Mutating a minibinder against a staphylococcal YolD-like protein

The target is a YolD-like family protein from Staphylococcus.

Target sequence: MIPEQYERINAFIENQNKITMPSLSDDQFNILNRRLIEKYTTHQLAMISYFRNGTIHSIAAYIKRIDTLKRYITISNENGSQTMKLKFAVLCYIE

Starting binder sequence: MSKELIKELERMIKSLIKEVKAHEKELRKYDSDKARKIEKKLLNIVLLFAKLEVNPDDDSNFESKRKEIMSKIKSLRKMIEDFIKENN

Modelled complex:
């Protein structure tokens, strides 16, 4: 298989795996809200699943800030050297 | 029109956030459990609103969800007002 054909096949496979943002049921939303508050207030490591670029991503992180006006959370690694902002709207679940 | 209803709800939520912030220090000082409960209820309202505004025209339960959020806003405002009366 020549390299250009391999790259085209991989791009095709990647596009086949994209999904749309999942809708949360009321129960799933209530669980998400409860878990977010729990992990934030207890300063515990959380496994955060969020939607980005057609796929669901998972990251183990600490919830450092909840901004209700701008509607995002700030998450970080253990020592705080890497941080990331996630809009409320992209959050799928937290465990 | 759902756009006008969304903007109205957003204004109510922004007003509520400012009201909570205005009393945050007093709440934490005199009744930390109520302060935590108020923060939790505010976050719940904001999370509900964030999901509602994504695809409002596609949601067959839009009006019901909007009314639920409005009811939660009213309940939270009453909780804050009761705190102010009891501690001031």
């Amino acid at each position: 298989m020549i390299p250009e054909q391999y790259e085209r096949i991989n791009a095709f496979i990647e596009n086949q795996n994209k999904i749309t943002m999942p809708s949360l049921s009321d129960d799933q939303f209530n669980i998400l809200n409860r878990r977010l508050i729990e992990k934030y207030t207890t300063h515990q490591l959380a496994m955060i699943s969020y939607f980005r670029n057609g796929t669901i991503h998972s990251i183990a992180a600490y919830i450092k800030r909840i901004d209700t006006l701008k509607r995002y959370i700030t998450i970080s690694n253990e020592n705080g050297s890497q941080t990331m902002k996630l809009k409320f709207a992209v959050l799928c679940y937290i465990e | 029109m759902s756009k006008e209803l969304i903007k109205e709800l957003e204004r109510m939520i922004k007003s509520l956030i400012k009201e909570v912030k205005a009393h945050e220090k007093e709440l934490r000082k005199y009744d930390s459990d109520k302060a935590r409960k108020i923060e939790k209820k505010l976050l719940n309202i904001v999370l509900l609103f964030a999901k509602l505004e994504v695809n409002p025209d596609d949601d067959s339960n839009f009006e019901s969800k909007r009314k639920e959020i409005m009811s939660k806003i009213k309940s939270l405002r009453k909780m804050i007002e009761d705190f102010i009366k009891e501690n001031n």

All complexes here are computer models, and the binding outcomes drawn from them are predictions, not measurements.

We take the starting binder as the current lead and introduce A50L in its second helix, where A50 rests against the target's F88. Under this mutation, predicted affinity moves sharply downward. The variant has no reliable bound pose, so its contacts cannot be read. Alanine probably fits a space beside the aromatic ring that is too shallow for leucine.

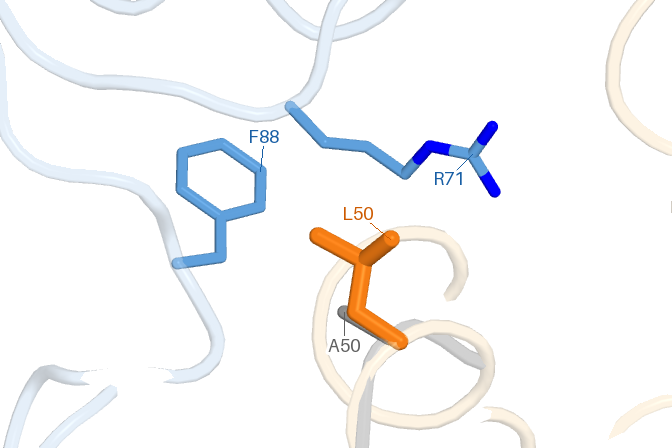
A50L near target R71 and F88, with the old side chain gray, the new one orange and target residues blue, as in all the close-ups. Only one of the repeated predictions is pictured each time, with dashes for its possible hydrogen bonds; the discussion ignores those that don't recur across predictions.

The next step is E10G, in the binder's first helix, where E10 forms a salt bridge with target R71. With this mutation, we expect much looser binding. The model cannot place the variant with confidence. Glycine gives up the charge pair and also tends to destabilize helices, and either could be responsible.

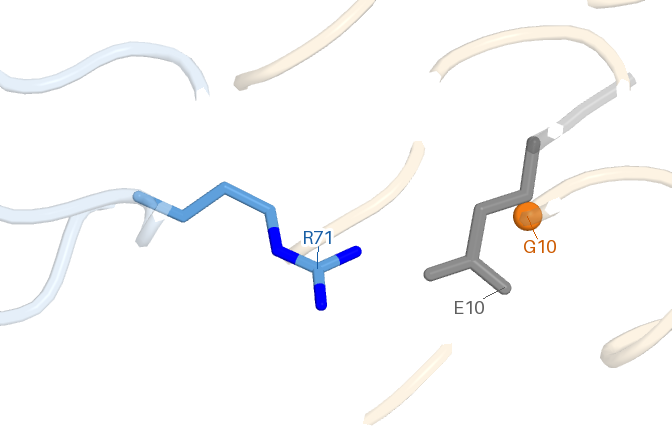
E10G beside target R71.

Farther along that helix, I17 lies against the target's T68 and L69, and we try I17L. Predicted affinity decreases greatly relative to the current lead, and no trustworthy pose emerges. The two side chains have the same size but branch at different points, which suggests that this spot is sensitive to shape.

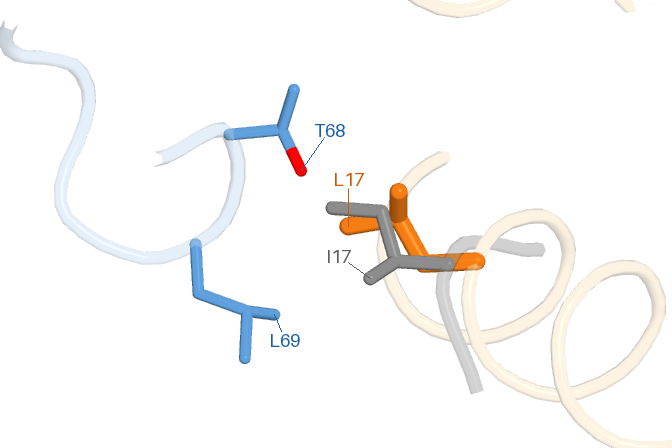
I17L beside target T68 and L69.

K51E reverses a charge in the second helix. The binder's K51 leans on target F29 and hydrogen bonds to the backbone of target A89 and L91. The mutation is predicted to severely compromise affinity, leaving the binding mode uncertain. Lysine can donate hydrogen bonds to backbone carbonyls, whereas glutamate cannot and would likely be repelled by them.

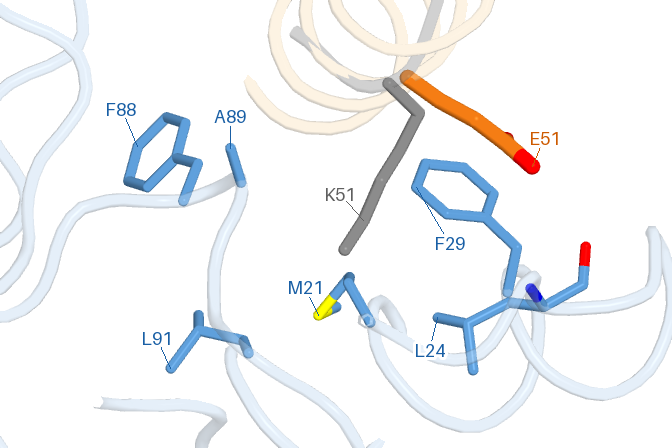
K51E with nearby target residues, including F29, A89 and L91.

L43Q changes a second-helix leucine that nestles among the target's I37, I66 and F88. The computed binding call is a large loss. There is no dependable complex to inspect, but these nonpolar neighbors would offer a buried glutamine amide little to replace its hydrogen bonds with water.

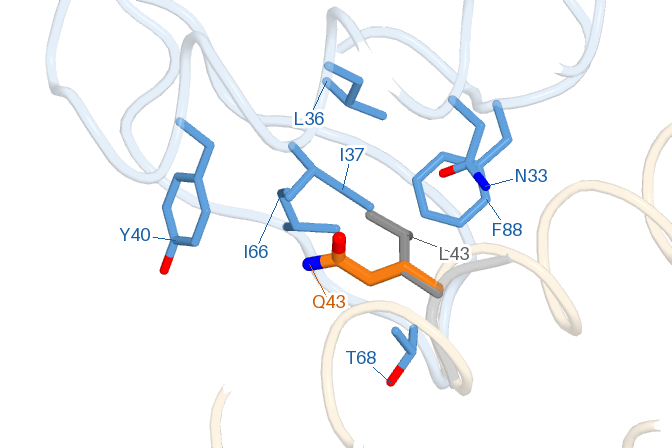
L43Q among target residues including I37, I66 and F88.

In the same helix, L48 covers target F29, and this step makes it L48D. Carrying the mutation, the modeled complex appears far less stable than the current lead, with no well-defined pose. Aspartate is short and charged, and it probably cannot supply the nonpolar surface that leucine presents to the ring.

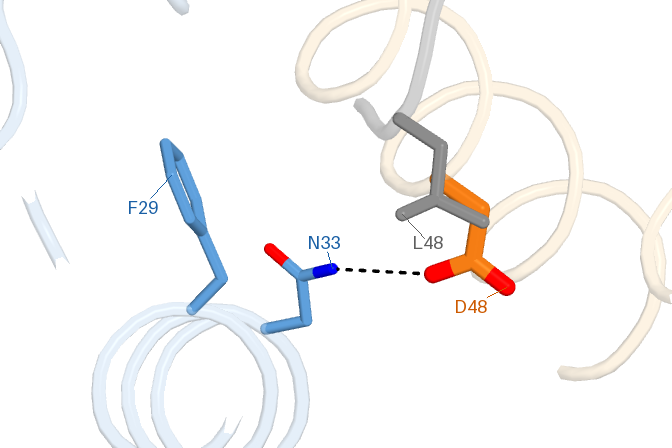
L48D beside target F29 and N33.

Its neighbor L47 sits against the target's N33, L36 and F88. Under L47K, predicted affinity drops steeply, and the variant finds no convincing position on the target. Although lysine has a hydrocarbon stem, its charged tip is likely costly to bury in this largely hydrophobic patch.

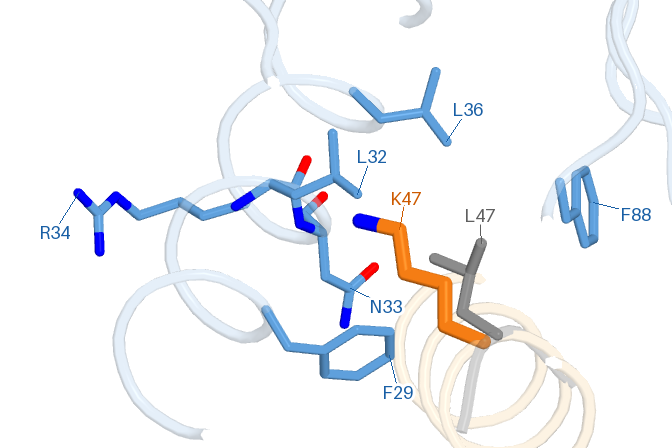
L47K among target residues including N33, L36 and F88.

F49Y adds a hydroxyl to a second-helix ring that lies against target R71. If we introduce it, we see much weaker predicted binding. The pose is too uncertain to interpret, and the original contact does not explain why so small an addition matters. The hydroxyl may simply lack room or a partner.

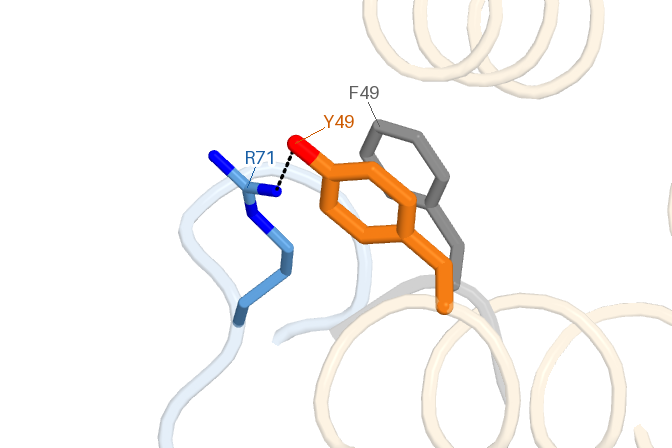
F49Y beside target R71.

Next comes R36W, earlier in the binder's second helix, where R36 makes no consistent contact with the target. Predicted affinity increases greatly relative to the current lead. W36 settles against target T41, while the hydrogen bond from binder N44 to target N33 disappears. The broad indole ring probably extends the buried surface at the edge of the interface, more than repaying that bond. R36W is carried forward in the new lead.

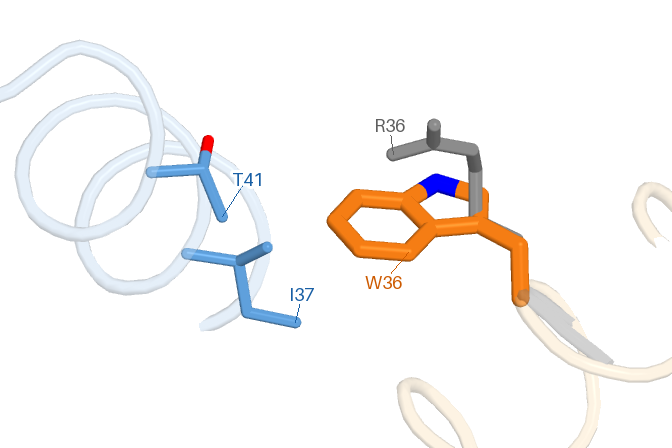
R36W beside target I37 and T41, with the earlier binder laid onto the variant's pose.

One turn along the helix, K40 lies against target I37, and we apply K40S. The mutation is predicted to boost affinity. Position 40 now hydrogen bonds to target N33, both through a side-chain interaction and through one involving backbone, and binder K51 picks up a contact with target L24. A short polar residue seems to suit the asparagine and may let the helix seat more closely. The current lead now carries R36W and K40S.

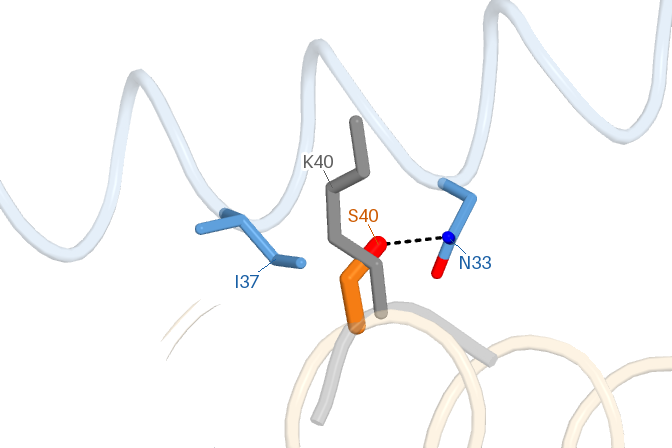
K40S beside target N33 and I37.

N44S shortens a second-helix residue that only grazes the target's N30 and N33. The computed binding call is essentially no change. S44 brushes target F29 and N33, and binder K51 loses its packing against F29. Neither side chain at position 44 engages the target much, which may be why the swap is tolerated. We keep N44.

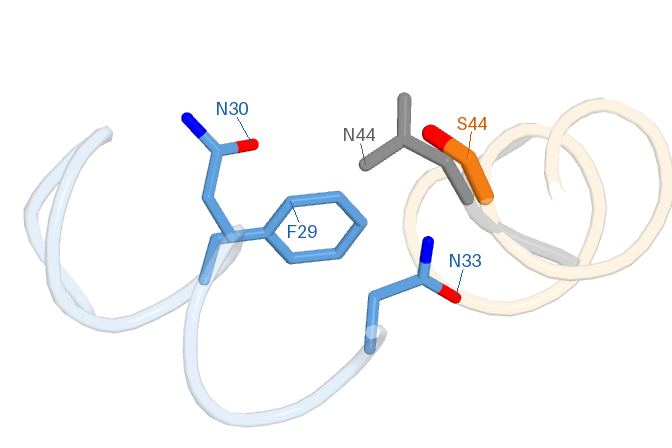
N44S near target F29, N30 and N33.

We return to the first helix with I17F, replacing the isoleucine that contacts target T68 and L69. The modeled complex appears much less stable than the current lead. F17 retains L69 but loses T68, which binder L43 now touches. Elsewhere, binder K14 parts from target L69, L43 from N33, and K51 from F29. The ring seems to disturb the fit well beyond its own site. Together with I17L, this points to a need for isoleucine's particular shape.

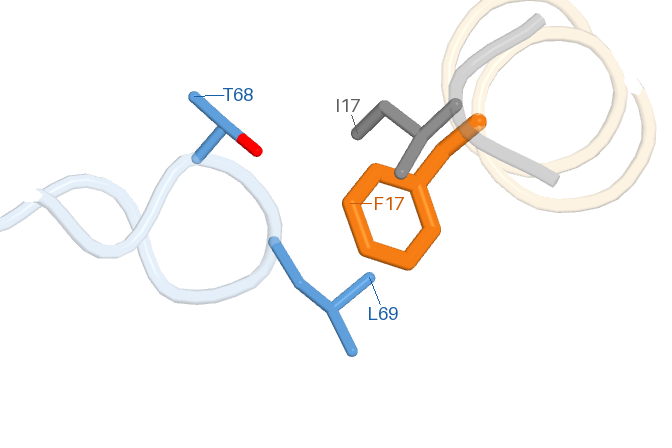
I17F beside target T68 and L69.

E53Y replaces a second-helix glutamate that, like E10, forms a salt bridge with target R71. Under this mutation, predicted affinity falls a long way, and no credible pose remains. Tyrosine can stack against arginine in principle, but here it apparently cannot substitute for the negative charge.

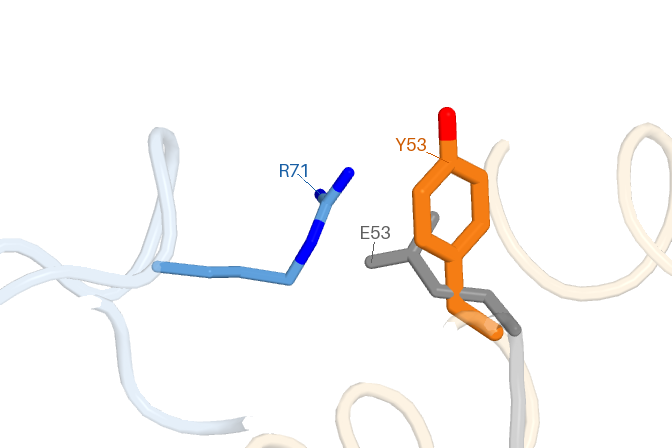
E53Y beside target R71.

In the current lead, K51 touches target L24 and F29 and hydrogen bonds to the backbone of A89 and L91. If we introduce K51L, the prediction is far looser binding. The model does not settle on a complex. Leucine preserves nonpolar character but, like glutamate, has no side-chain donor, so both results suggest that lysine's reach and amino group matter.

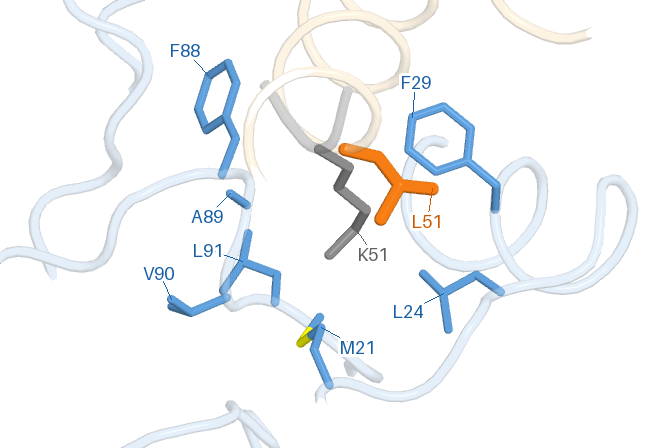
K51L with nearby target residues, including L24, F29, A89 and L91.

D82K reverses a charge in the binder's third helix, at a residue with no lasting target contact. Predicted affinity roughly matches that of the current lead. K82 does not engage the target either, and the position is probably too distant for its charge to count. The mutation is not retained.

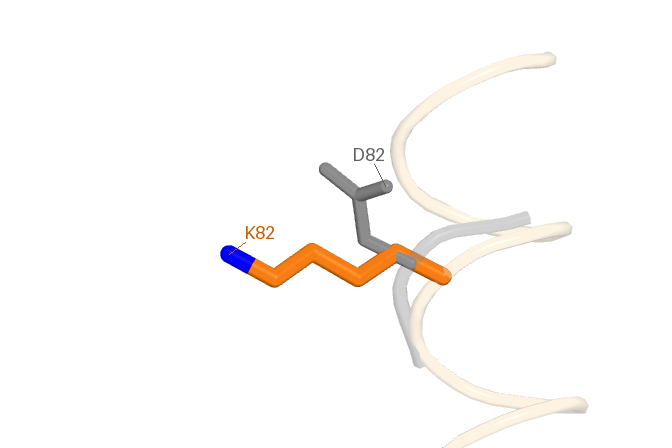
D82K, with no target residue close enough to be drawn.

Also in the third helix, E68 sits near the similarly charged D26 of the target. The E68K mutation is predicted to strengthen binding. K68 forms a salt bridge with D26, although binder A50 loses a contact with target A89. Turning repulsion into attraction is the likely benefit, and the contrast with D82K suggests that added positive charge needs a nearby partner. E68K joins R36W and K40S in the current lead.

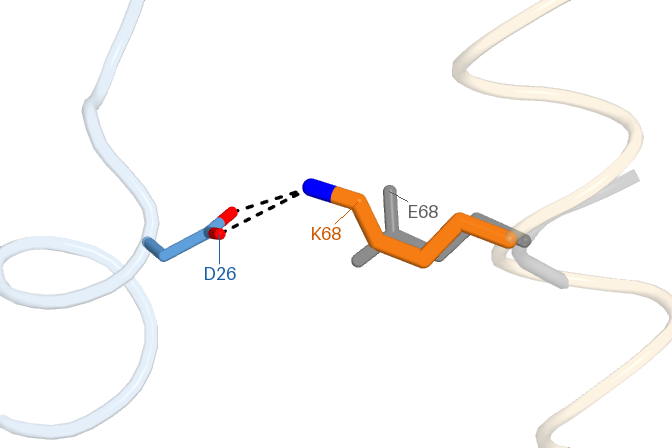
E68K beside target D26.

V46L enlarges a second-helix residue tucked against the target's T68, R71 and F88. The computed binding call is a heavy loss, and the variant's placement is unreliable. As at position 50, the space beside F88 seems closely fitted to a smaller side chain, so the longer leucine may hold the helix away.

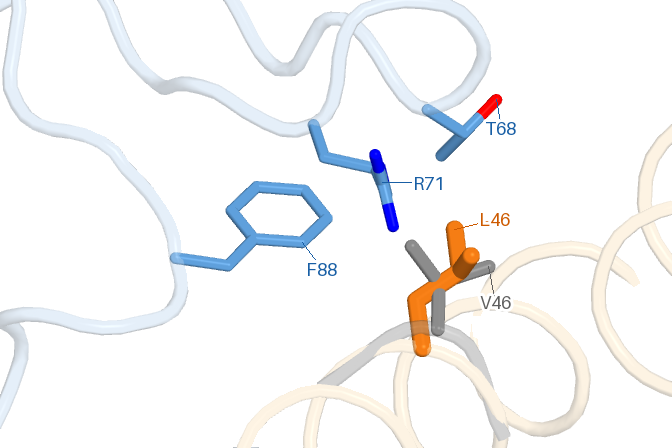
V46L among target T68, R71 and F88.

Later in that helix, V54 makes only glancing contact with target A89. Carrying V54M, the modeled complex appears less stable than the current lead. M54 and binder A50 both pack against A89, and binder K51 reaches target M21, but a backbone hydrogen bond between binder N44 and target N33 is lost. The contacts do not clearly explain the decline, though the lost bond or the cost of ordering a flexible methionine may contribute. V54 stays.

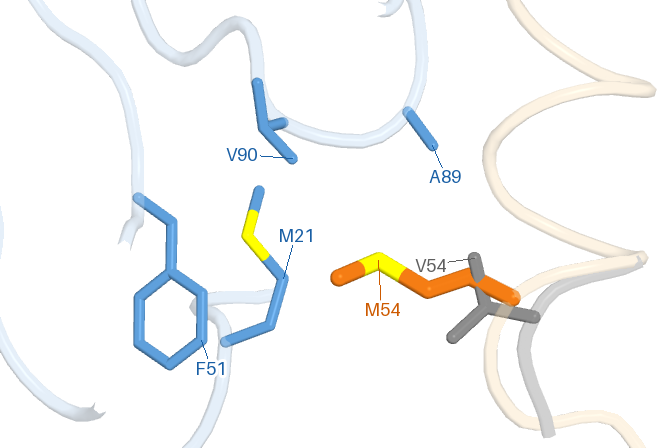
V54M near target M21, F51, A89 and V90.

L48R revisits the binder leucine that covers target F29. Under this mutation, predicted affinity moves far downward. R48 still touches F29 and adds a salt bridge to target D26 and a hydrogen bond to N30. Binder N44 also bonds to N30, and A50 regains target A89. The first helix suffers, however: E10 loses its salt bridge to target R71, K14 leaves L69, I17 leaves T68, and E8 comes near the like charge of D26. The new interactions probably shift the binder at the expense of established ones. With L48D, this suggests that position 48 is best kept nonpolar.

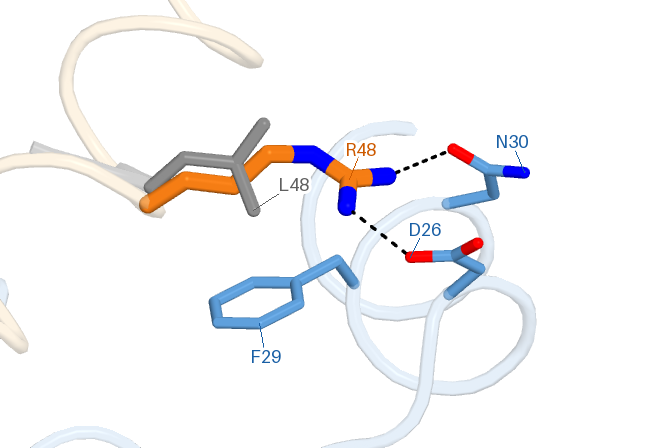
L48R beside target D26, F29 and N30.

The best design overall carries R36W, K40S and E68K. It has a confidently modeled interface and is predicted to bind far better than the starting binder.

Final binder sequence: MSKELIKELERMIKSLIKEVKAHEKELRKYDSDKAWKIESKLLNIVLLFAKLEVNPDDDSNFESKRKKIMSKIKSLRKMIEDFIKENN

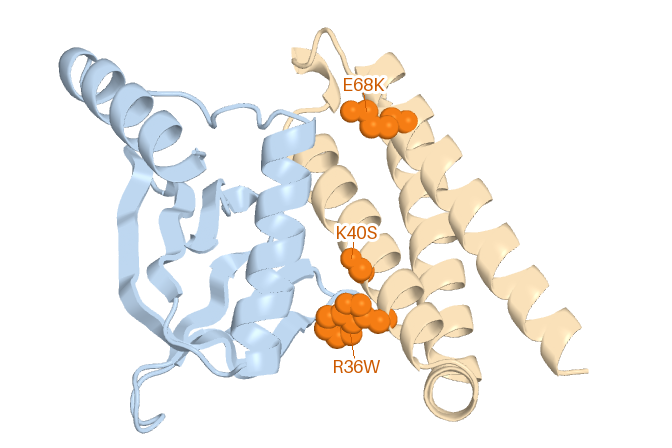
The whole final complex, with the target pale blue, the binder pale orange and the side chains that differ from the start as orange spheres.

For this target, the predictions favor a closely fitted hydrophobic face on the binder's second helix. Binder L43, V46, L47 and A50 gather around target F88, while L48 covers F29. Positions 43, 47 and 48 favor nonpolar side chains, and 46 and 50 favor small ones. On the first helix, isoleucine is preferred at 17, against target T68 and L69.

Around that core, the predictions favor specific partners: glutamates at binder positions 10 and 53 and phenylalanine at 49 for target R71, and lysine at 51 for the backbone of target A89 and L91. The predicted gains come from the margins, with tryptophan at 36 against target I37 and T41, serine at 40 bonding to N33, and lysine at 68 pairing with D26. Binder positions 44 and 82 tolerate the substitutions tried.

The models argue against putting polar groups or extra bulk into the core, removing the partners of R71, and assuming that a similar residue will fit equally well. They also caution against judging a mutation by its new contacts alone, since local gains at positions 48 and 54 come with losses elsewhere and weaker predicted binding.